Engineer: Which surface of the target, large ribosomal subunit protein eL8, does this nanobody cover?

The target is: MSLIDFEVPKDVAEQTYNALEAITSAGNVRKGTNEATKAIERGLAKLVVIAEDVSPIEVVMHMPVLCNEKKVPVISVPSRQELGAAVGLEVSTAAIAVVDEGKGKKQIEDIVKKIKELSK

The starting binder is: QVKLQQSGGGLVQPGGSLRLSCAASESIASLDLMGWYRQAPGNQRELVATITSDGITYYADSVKGRFTISRDNAKNTVYLQMNNLEPGDTAVYYCNLKRGLGPFRFRDYWGQGTQVTVSS

The two are predicted to dock like this:
Amino acid sequence: MSLIDFEVPKDVAEQTYNALEAITSAGNVRKGTNEATKAIERGLAKLVVIAEDVSPIEVVMHMPVLCNEKKVPVISVPSRQELGAAVGLEVSTAAIAVVDEGKGKKQIEDIVKKIKELSK
Amino acid sequence: QVKLQQSGGGLVQPGGSLRLSCAASESIASLDLMGWYRQAPGNQRELVATITSDGITYYADSVKGRFTISRDNAKNTVYLQMNNLEPGDTAVYYCNLKRGLGPFRFRDYWGQGTQVTVSS
Repeated sequence: MSLIDFEVPKDVAEQTYNALEAITSAGNVRKGTNEATKAIERGLAKLVVIAEDVSPIEVVMHMPVLCNEKKVPVISVPSRQELGAAVGLEVSTAAIAVVDEGKGKKQIEDIVKKIKELSK
Repeated sequence: QVKLQQSGGGLVQPGGSLRLSCAASESIASLDLMGWYRQAPGNQRELVATITSDGITYYADSVKGRFTISRDNAKNTVYLQMNNLEPGDTAVYYCNLKRGLGPFRFRDYWGQGTQVTVSS
């Protein structure tokens, strides 16, 4: 994968959902493609998560490109429904950007380390 | 092997307009992402705009409202219309095709670059 240059193991995807759930009201997650894209552009994003089951996938294809340009860690997860649930939505979301890890800082840092390991 | 042939560019006064073209040697596939990058002297290459096969666009903040990316499927060509040019737009502009191999997996192809110079 040229931009998300690895397959994401199921256990890493579950760890990612759990890390996002650990963010409390003191954390800040930008939800949806437009808001996540703005966060990346503005240098606010610490981690970006994109769902693999987006249809059409073309609506999110710019995001890995932008993340690589901005040196922002990016990872995919299988399910937009699970991603929405992980960030407290009643609906699915195609993408999110973590702006403030809140109480989930350790968990988010662990995901970033996994991204580096998988990118090798 | 996709070959990208760029045309357009040149010297223009501030406030002027230019249109860049990039013709692909093969049909643009449904999972391809076409885009424009630029590199000014002393800077890293930066993303300017992208367009999907469905016409979904992304623009860098620095060019929003001034630049328009478009495509002509019959000619396998992507364009960048650049209006209200400023000295800060001076750069070598590169066309890029990311050929989709799967979700978030791409092979990059690059055009030869074309100089755009904005000066009074």

Analyst: It covers a helical face, including target E41, E58, M61 and V65, while its CDR3 loop reaches the target's N-terminal strand. Numbering is sequential along each chain, not by antibody convention. Structures and outcomes alike are computed, so every verdict rests on prediction rather than measurement.

Engineer: Call the best binder so far the parent. What about swapping its S to Y at position 30, D to V at 54 and F to L at 106?

Analyst: That variant is computed to be strongly unfavorable. In the parent, F106 rests on target L3 and M61, while S30 and D54 lie near target E58. The variant has no reliable pose, so no single swap can be blamed.

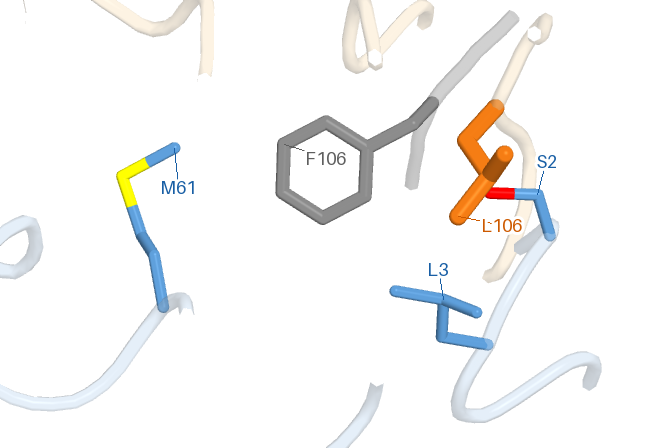
F to L at position 106 on the parent's pose, with the old side chain gray, the new one orange and target S2, L3 and M61 blue. These views use one predicted model apiece and draw its polar contacts as dashes; the text follows the consensus of the predictions, so the two can differ.

Engineer: Y to F at position 59, F to N at 104 and F to L at 106?

Analyst: This is predicted to impair binding. Binder F104 sits in a largely hydrophobic pocket that includes target I4, I50, I57 and P64. Polar asparagine probably suits it poorly, though the new contacts are uncertain.

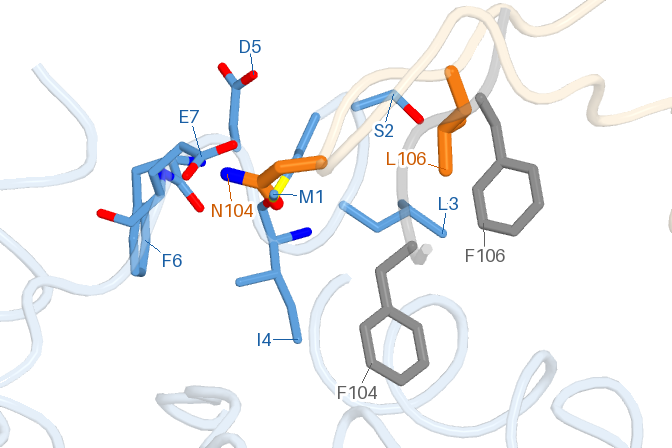
F to N at position 104 and F to L at 106, on the parent's pose beside target M1 through E7.

Engineer: F to L at position 104, with D to A at 108?

Analyst: The calculation strongly disfavors it, and no dependable pose emerges. Binder D108 has no steady contact to lose, so suspicion falls on replacing the pocket's aromatic ring with smaller leucine.

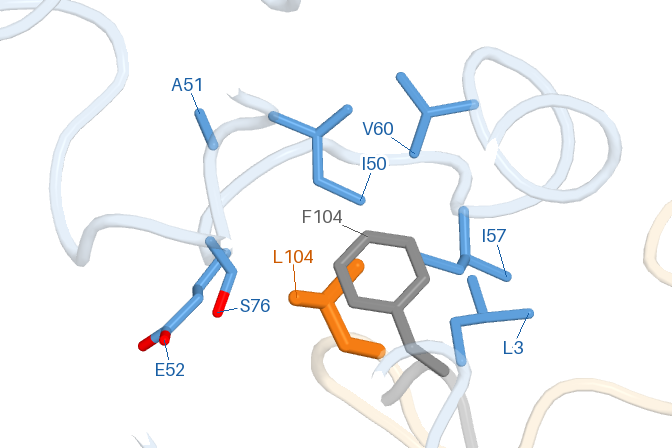
F to L at position 104, with target I50, I57 and V60.

Engineer: S to F at position 30, D to E at 32 and D to G at 54?

Analyst: Predicted binding is about unchanged, so the parent stays. In CDR1, the longer E32 reaches target M61, while F30 finds no steady partner. In CDR2, G54 replaces a like-charge approach to target E58 with a backbone hydrogen bond. These apparent gains bring no net benefit.

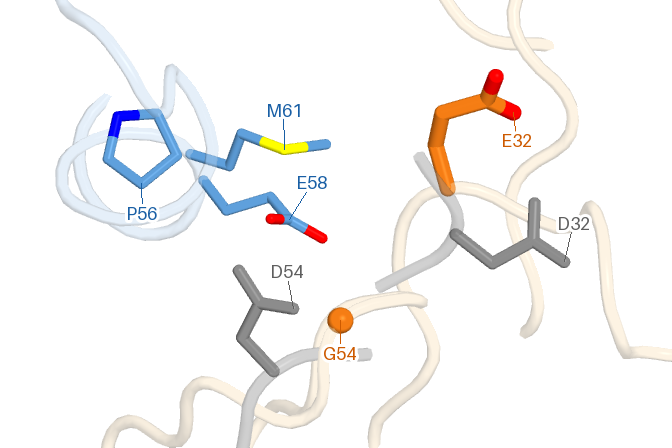
D to G at position 54 and D to E at 32, with target E58 and M61.

Engineer: L to R at position 31, S to Y at 53 and F to Y at 106?

Analyst: It is a poorer predicted binder, with no settled placement. Binder L31 grazes target I57 and M61, S53 grazes target E58, and F106 lies on target L3 and M61. Adding a charge and a hydroxyl beside that nonpolar patch may be costly.

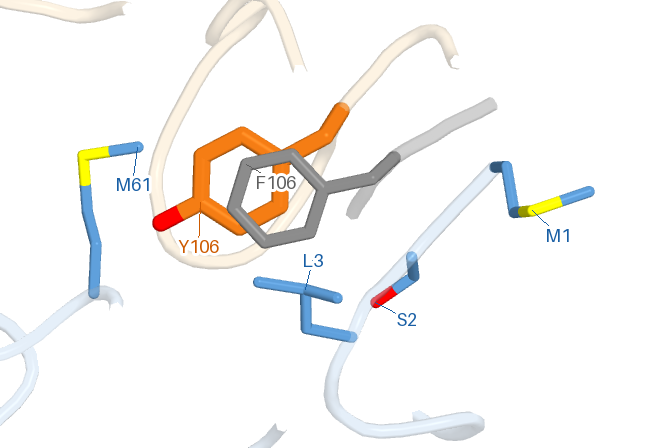
F to Y at position 106, with target L3 and M61.

Engineer: I to V at position 56 and P to L at 103?

Analyst: This pair is predicted to improve binding, and the variant becomes the parent. Binder L103 meets target E52, where proline had no steady contact. The smaller V56 withdraws from target E58, and binder D54 no longer sits near that like charge. Either swap could be responsible.

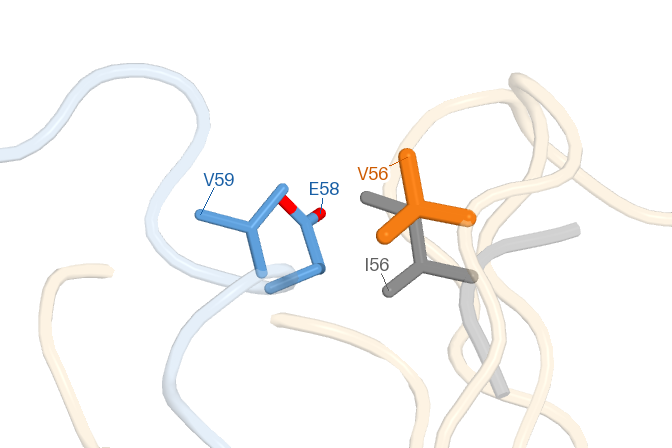
I to V at position 56, with target E58 and V59.

Engineer: From that parent, G to F at position 100 and F to L at 104?

Analyst: The combination is computed to be unfavorable. Binder F100 gains target M61, but L104 loses the phenylalanine's contacts with target E52, M61 and S76, along with backbone hydrogen bonds to target S2 and L3. Those losses plausibly outweigh the gain.

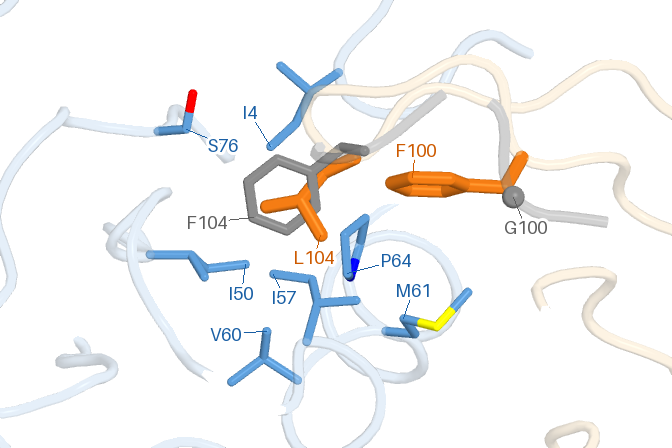
F to L at position 104 and G to F at 100, with target I50, I57 and M61.

Engineer: The same two swaps, plus K to I at position 98?

Analyst: That is a much poorer predicted binder than the parent. Binder K98 only brushes target L3 and V65, and without a trustworthy pose the contacts cannot explain the steeper drop.

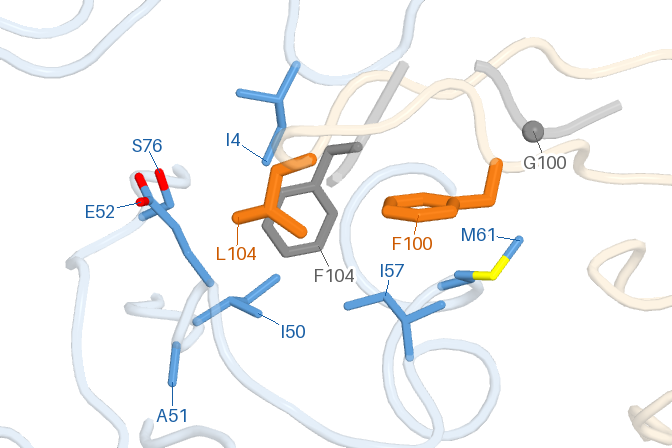
F to L at position 104 and G to F at 100, with target I4, I57 and M61.

Engineer: L to K at position 31, F to L at 104 and D to A at 108?

Analyst: These are heavily disfavored by the calculation, leaving the pose unresolved. Binder L31 and D108 only skim target E58 and M1, respectively, so losing the well-embedded F104 is the likelier cause.

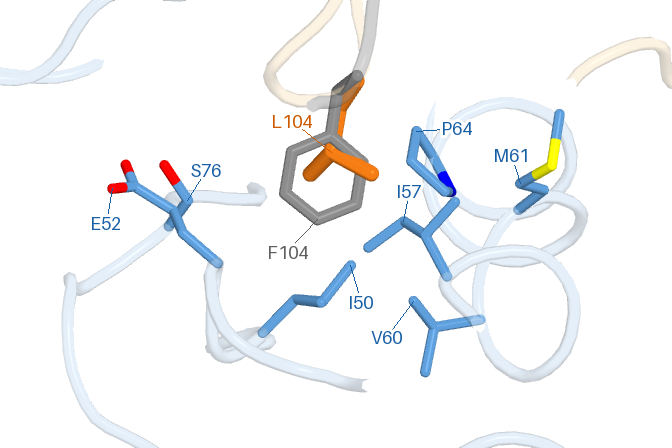
F to L at position 104, with target I50, I57 and P64.

Engineer: D to G at position 54, L to A at 103 and F to P at 104?

Analyst: They are predicted to impair binding severely, with no clear pose. Alanine shortens the side chain touching target E52. Proline lacks both an aromatic ring and a backbone NH, which could upset pocket filling and pairing with target L3.

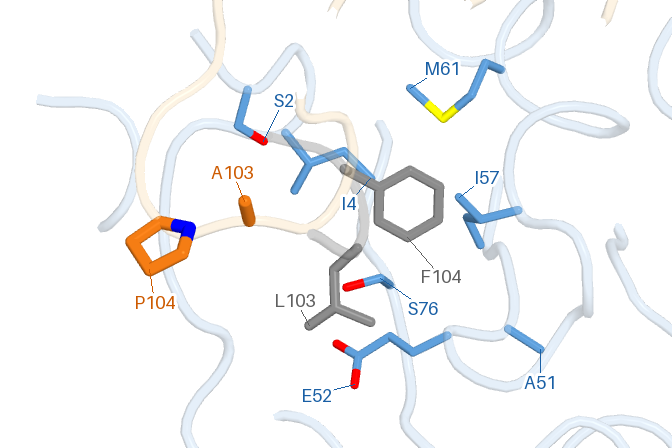
F to P at position 104 and L to A at 103, on the parent's pose near target E52 and I57.

Engineer: L to Y at positions 31 and 103, with F to T at 104?

Analyst: The result is computed to be highly unfavorable, and the binder cannot be placed reliably. Threonine is probably too small and polar for the space between target I4, I50 and I57, and the added tyrosines do not compensate.

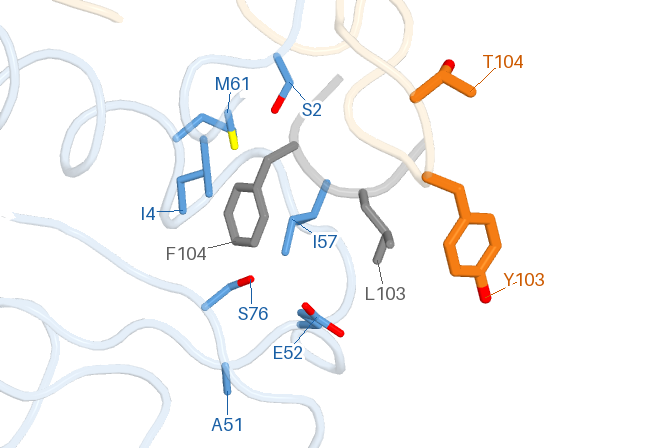
F to T at position 104 and L to Y at 103, on the parent's pose near target I4, E52 and I57.

Engineer: T to I at position 52, V to I at 56 and L to G at 103?

Analyst: This is a far poorer predicted binder, even with F104 intact. In the parent, T52 lies against target E58 and V59, and L103 against target E52. Crowding in CDR2 or a looser CDR3 might matter, but no firm pose tells them apart.

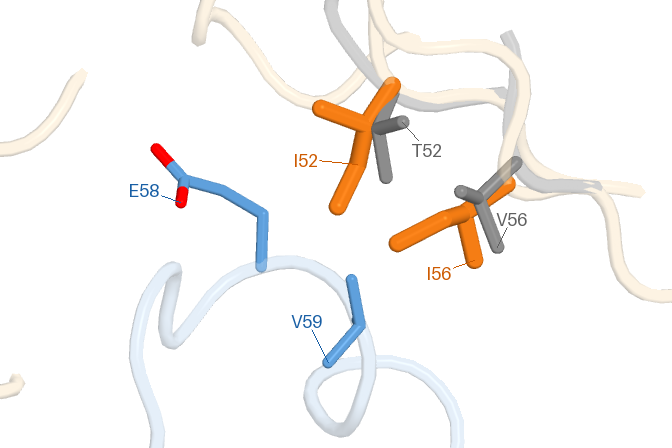
T to I at position 52 and V to I at 56, on the parent's pose beside target E58 and V59.

Engineer: L to H at position 103, F to N at 104 and F to M at 106?

Analyst: The calculation sharply disfavors them. The pose shifts, binder H103 lets go of target E52, and N104 loses target I4, I50, M61 and S76. Backbone pairing with target M1 and L3 survives, suggesting that it cannot substitute for a filled pocket.

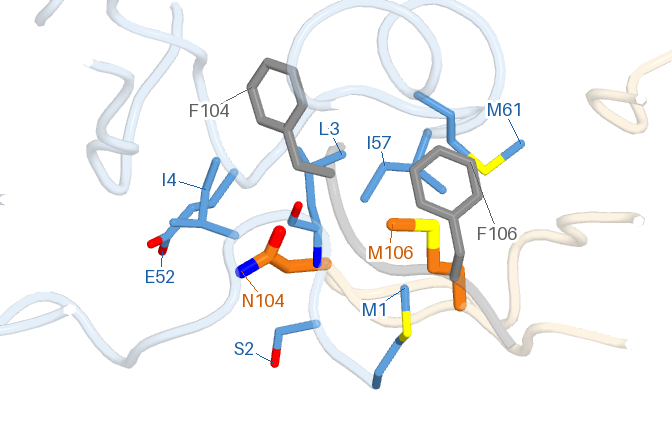
F to N at position 104 and F to M at 106, with the parent overlaid on the new pose near target M1, L3 and I57.

Engineer: V to I at position 56, L to G at 103 and F to P at 104?

Analyst: Binding is predicted to be greatly impaired. No convincing pose remains, plausibly because CDR3 gives up both the leucine against target E52 and the ring in the pocket.

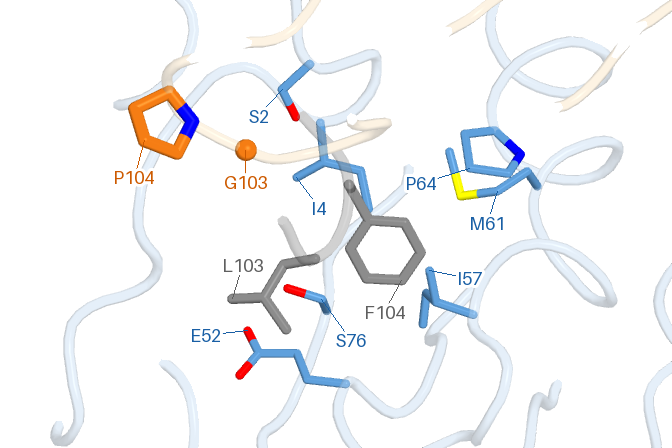
F to P at position 104 and L to G at 103, on the parent's pose near target E52 and I57.

Engineer: L to M at position 31, V to P at 56 and F to I at 104?

Analyst: That set is computed to be very unfavorable, and its contacts are uncertain. Binder L31 and V56 touch the target only lightly. Branched isoleucine may fit the pocket less well than a flat ring, though proline could also distort CDR2.

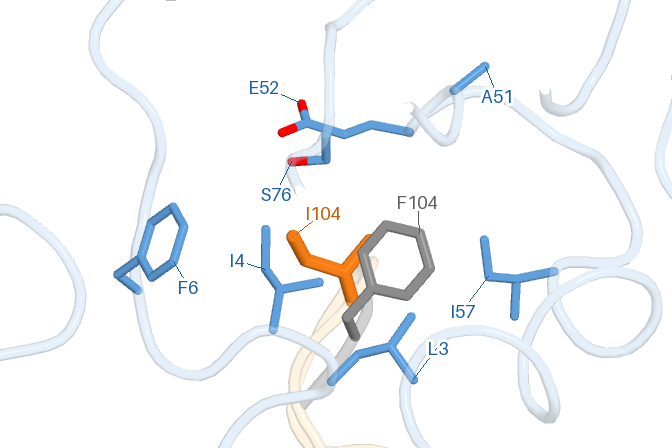
F to I at position 104, with target I4, F6 and I57.

Engineer: S to G at position 30, F to S at 106 and D to Y at 108?

Analyst: It is a much poorer predicted binder, lacking a dependable pose. Binder S30 and D108 are peripheral, whereas F106 covers target M61 and pairs with the backbone of target M1. Serine would probably leave that nonpolar surface uncovered.

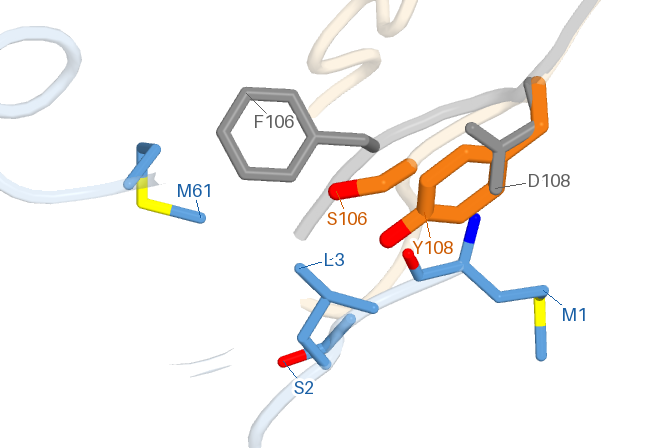
F to S at position 106 and D to Y at 108, on the parent's pose near target M1, L3 and M61.

Engineer: T to N at position 50, Y to R at 59 and F to N at 104?

Analyst: The variant is strongly disfavored by the calculation. It sits differently, losing light CDR2 contacts with target H62 and E41. Binder N104 lies outside the pocket, against target V74 and I115, consistent with a polar side chain failing to anchor the loop.

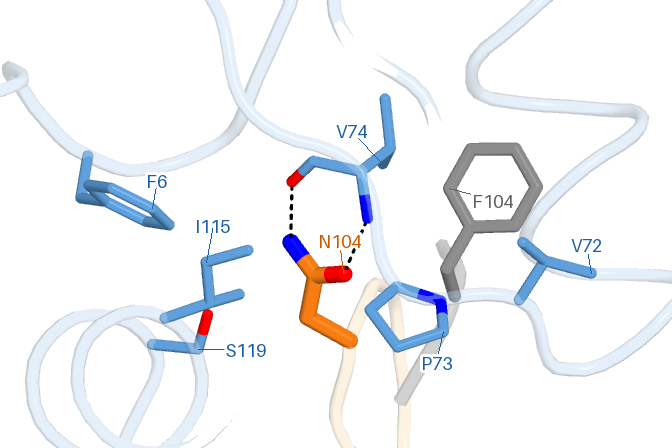
F to N at position 104, with the parent overlaid on the new pose near target V74 and I115.

Engineer: K to I at position 98, G to F at 100 and D to A at 108?

Analyst: These are predicted to improve binding greatly, giving a new parent. Binder I98 settles on target M61 and V65, where lysine made only glancing contact, and F100 covers target I57 and M61, where glycine offered nothing steady. Binder A108 pairs with the backbone of target S2. The pose shifts, bringing framework Q44 and R45 against target K70 and E69.

Fuller coverage of the nonpolar patch is a likely reason, though no swap is isolated. All three also occur in disfavored variants carrying L104, so their benefit may depend on keeping F104.

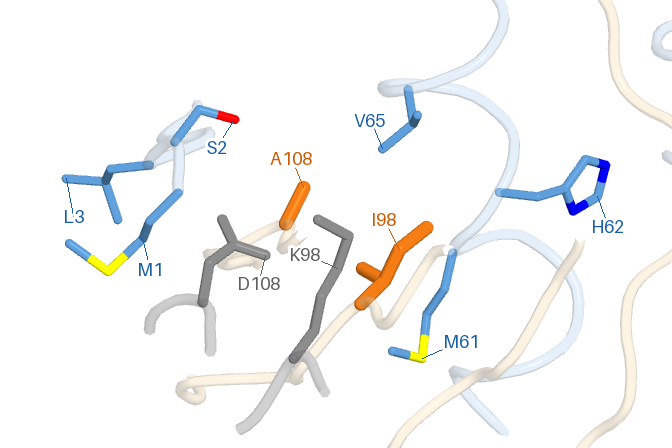
K to I at position 98 and D to A at 108, with target S2, M61 and V65.

Engineer: I to K at position 98, F to G at 100 and F to P at 104?

Analyst: This is computed to be deeply unfavorable, and the parent stays. The swaps remove nonpolar side chains from target I57, M61 and V65 and take the ring from the pocket, which probably explains why no reliable pose forms.

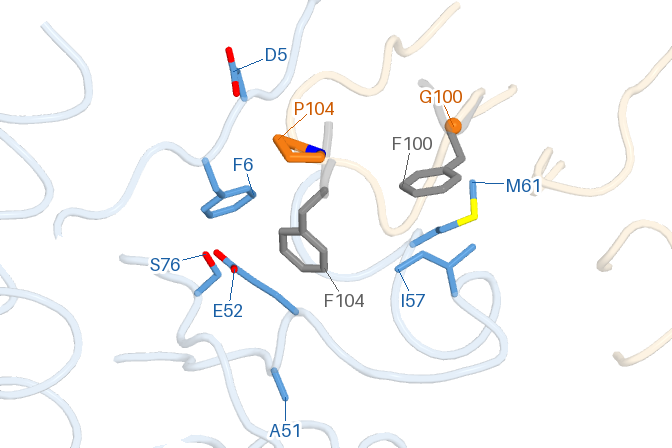
F to P at position 104 and F to G at 100, on the parent's pose near target F6, I57 and M61.

Engineer: Which design is best overall?

Analyst: The one carrying I to V at position 56, K to I at 98, G to F at 100, P to L at 103 and D to A at 108. It is a far better predicted binder than the start, with a confidently modelled interface.

Its sequence is: QVKLQQSGGGLVQPGGSLRLSCAASESIASLDLMGWYRQAPGNQRELVATITSDGVTYYADSVKGRFTISRDNAKNTVYLQMNNLEPGDTAVYYCNLIRFLGLFRFRAYWGQGTQVTVSS

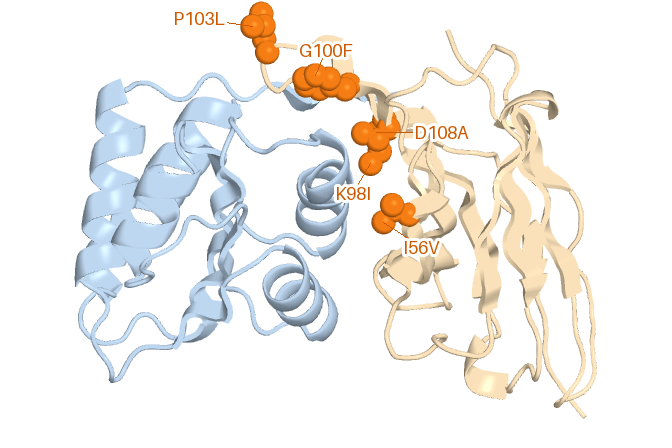
The final complex, with the target pale blue, the binder pale orange and side chains that differ from the start as orange spheres.

Engineer: What does this target want from a binder?

Analyst: The predictions favor a hydrophobic CDR3 built around F104, whose ring sits among target F6, I50, E52, I57 and S76. They favor F106 against target I4, I57 and M61, and, as a group, aliphatic I98, aromatic F100 and small, uncharged A108. Binder positions 106 and 108 also pair with the backbone of the target's N-terminal strand, and V56 and L103 are favored together.

Around that core, the modelled binder has T52 against target E58, Y58 hydrogen-bonded to target E41, and salt bridges from R45 to target E69 and from D61 to target R42.

Avoid replacing F104 or F106, or shrinking L103. Every variant that does so is disfavored, even with conservative replacements, although each carries other swaps too. The predictions favor keeping both rings and adding nonpolar contact around target M61.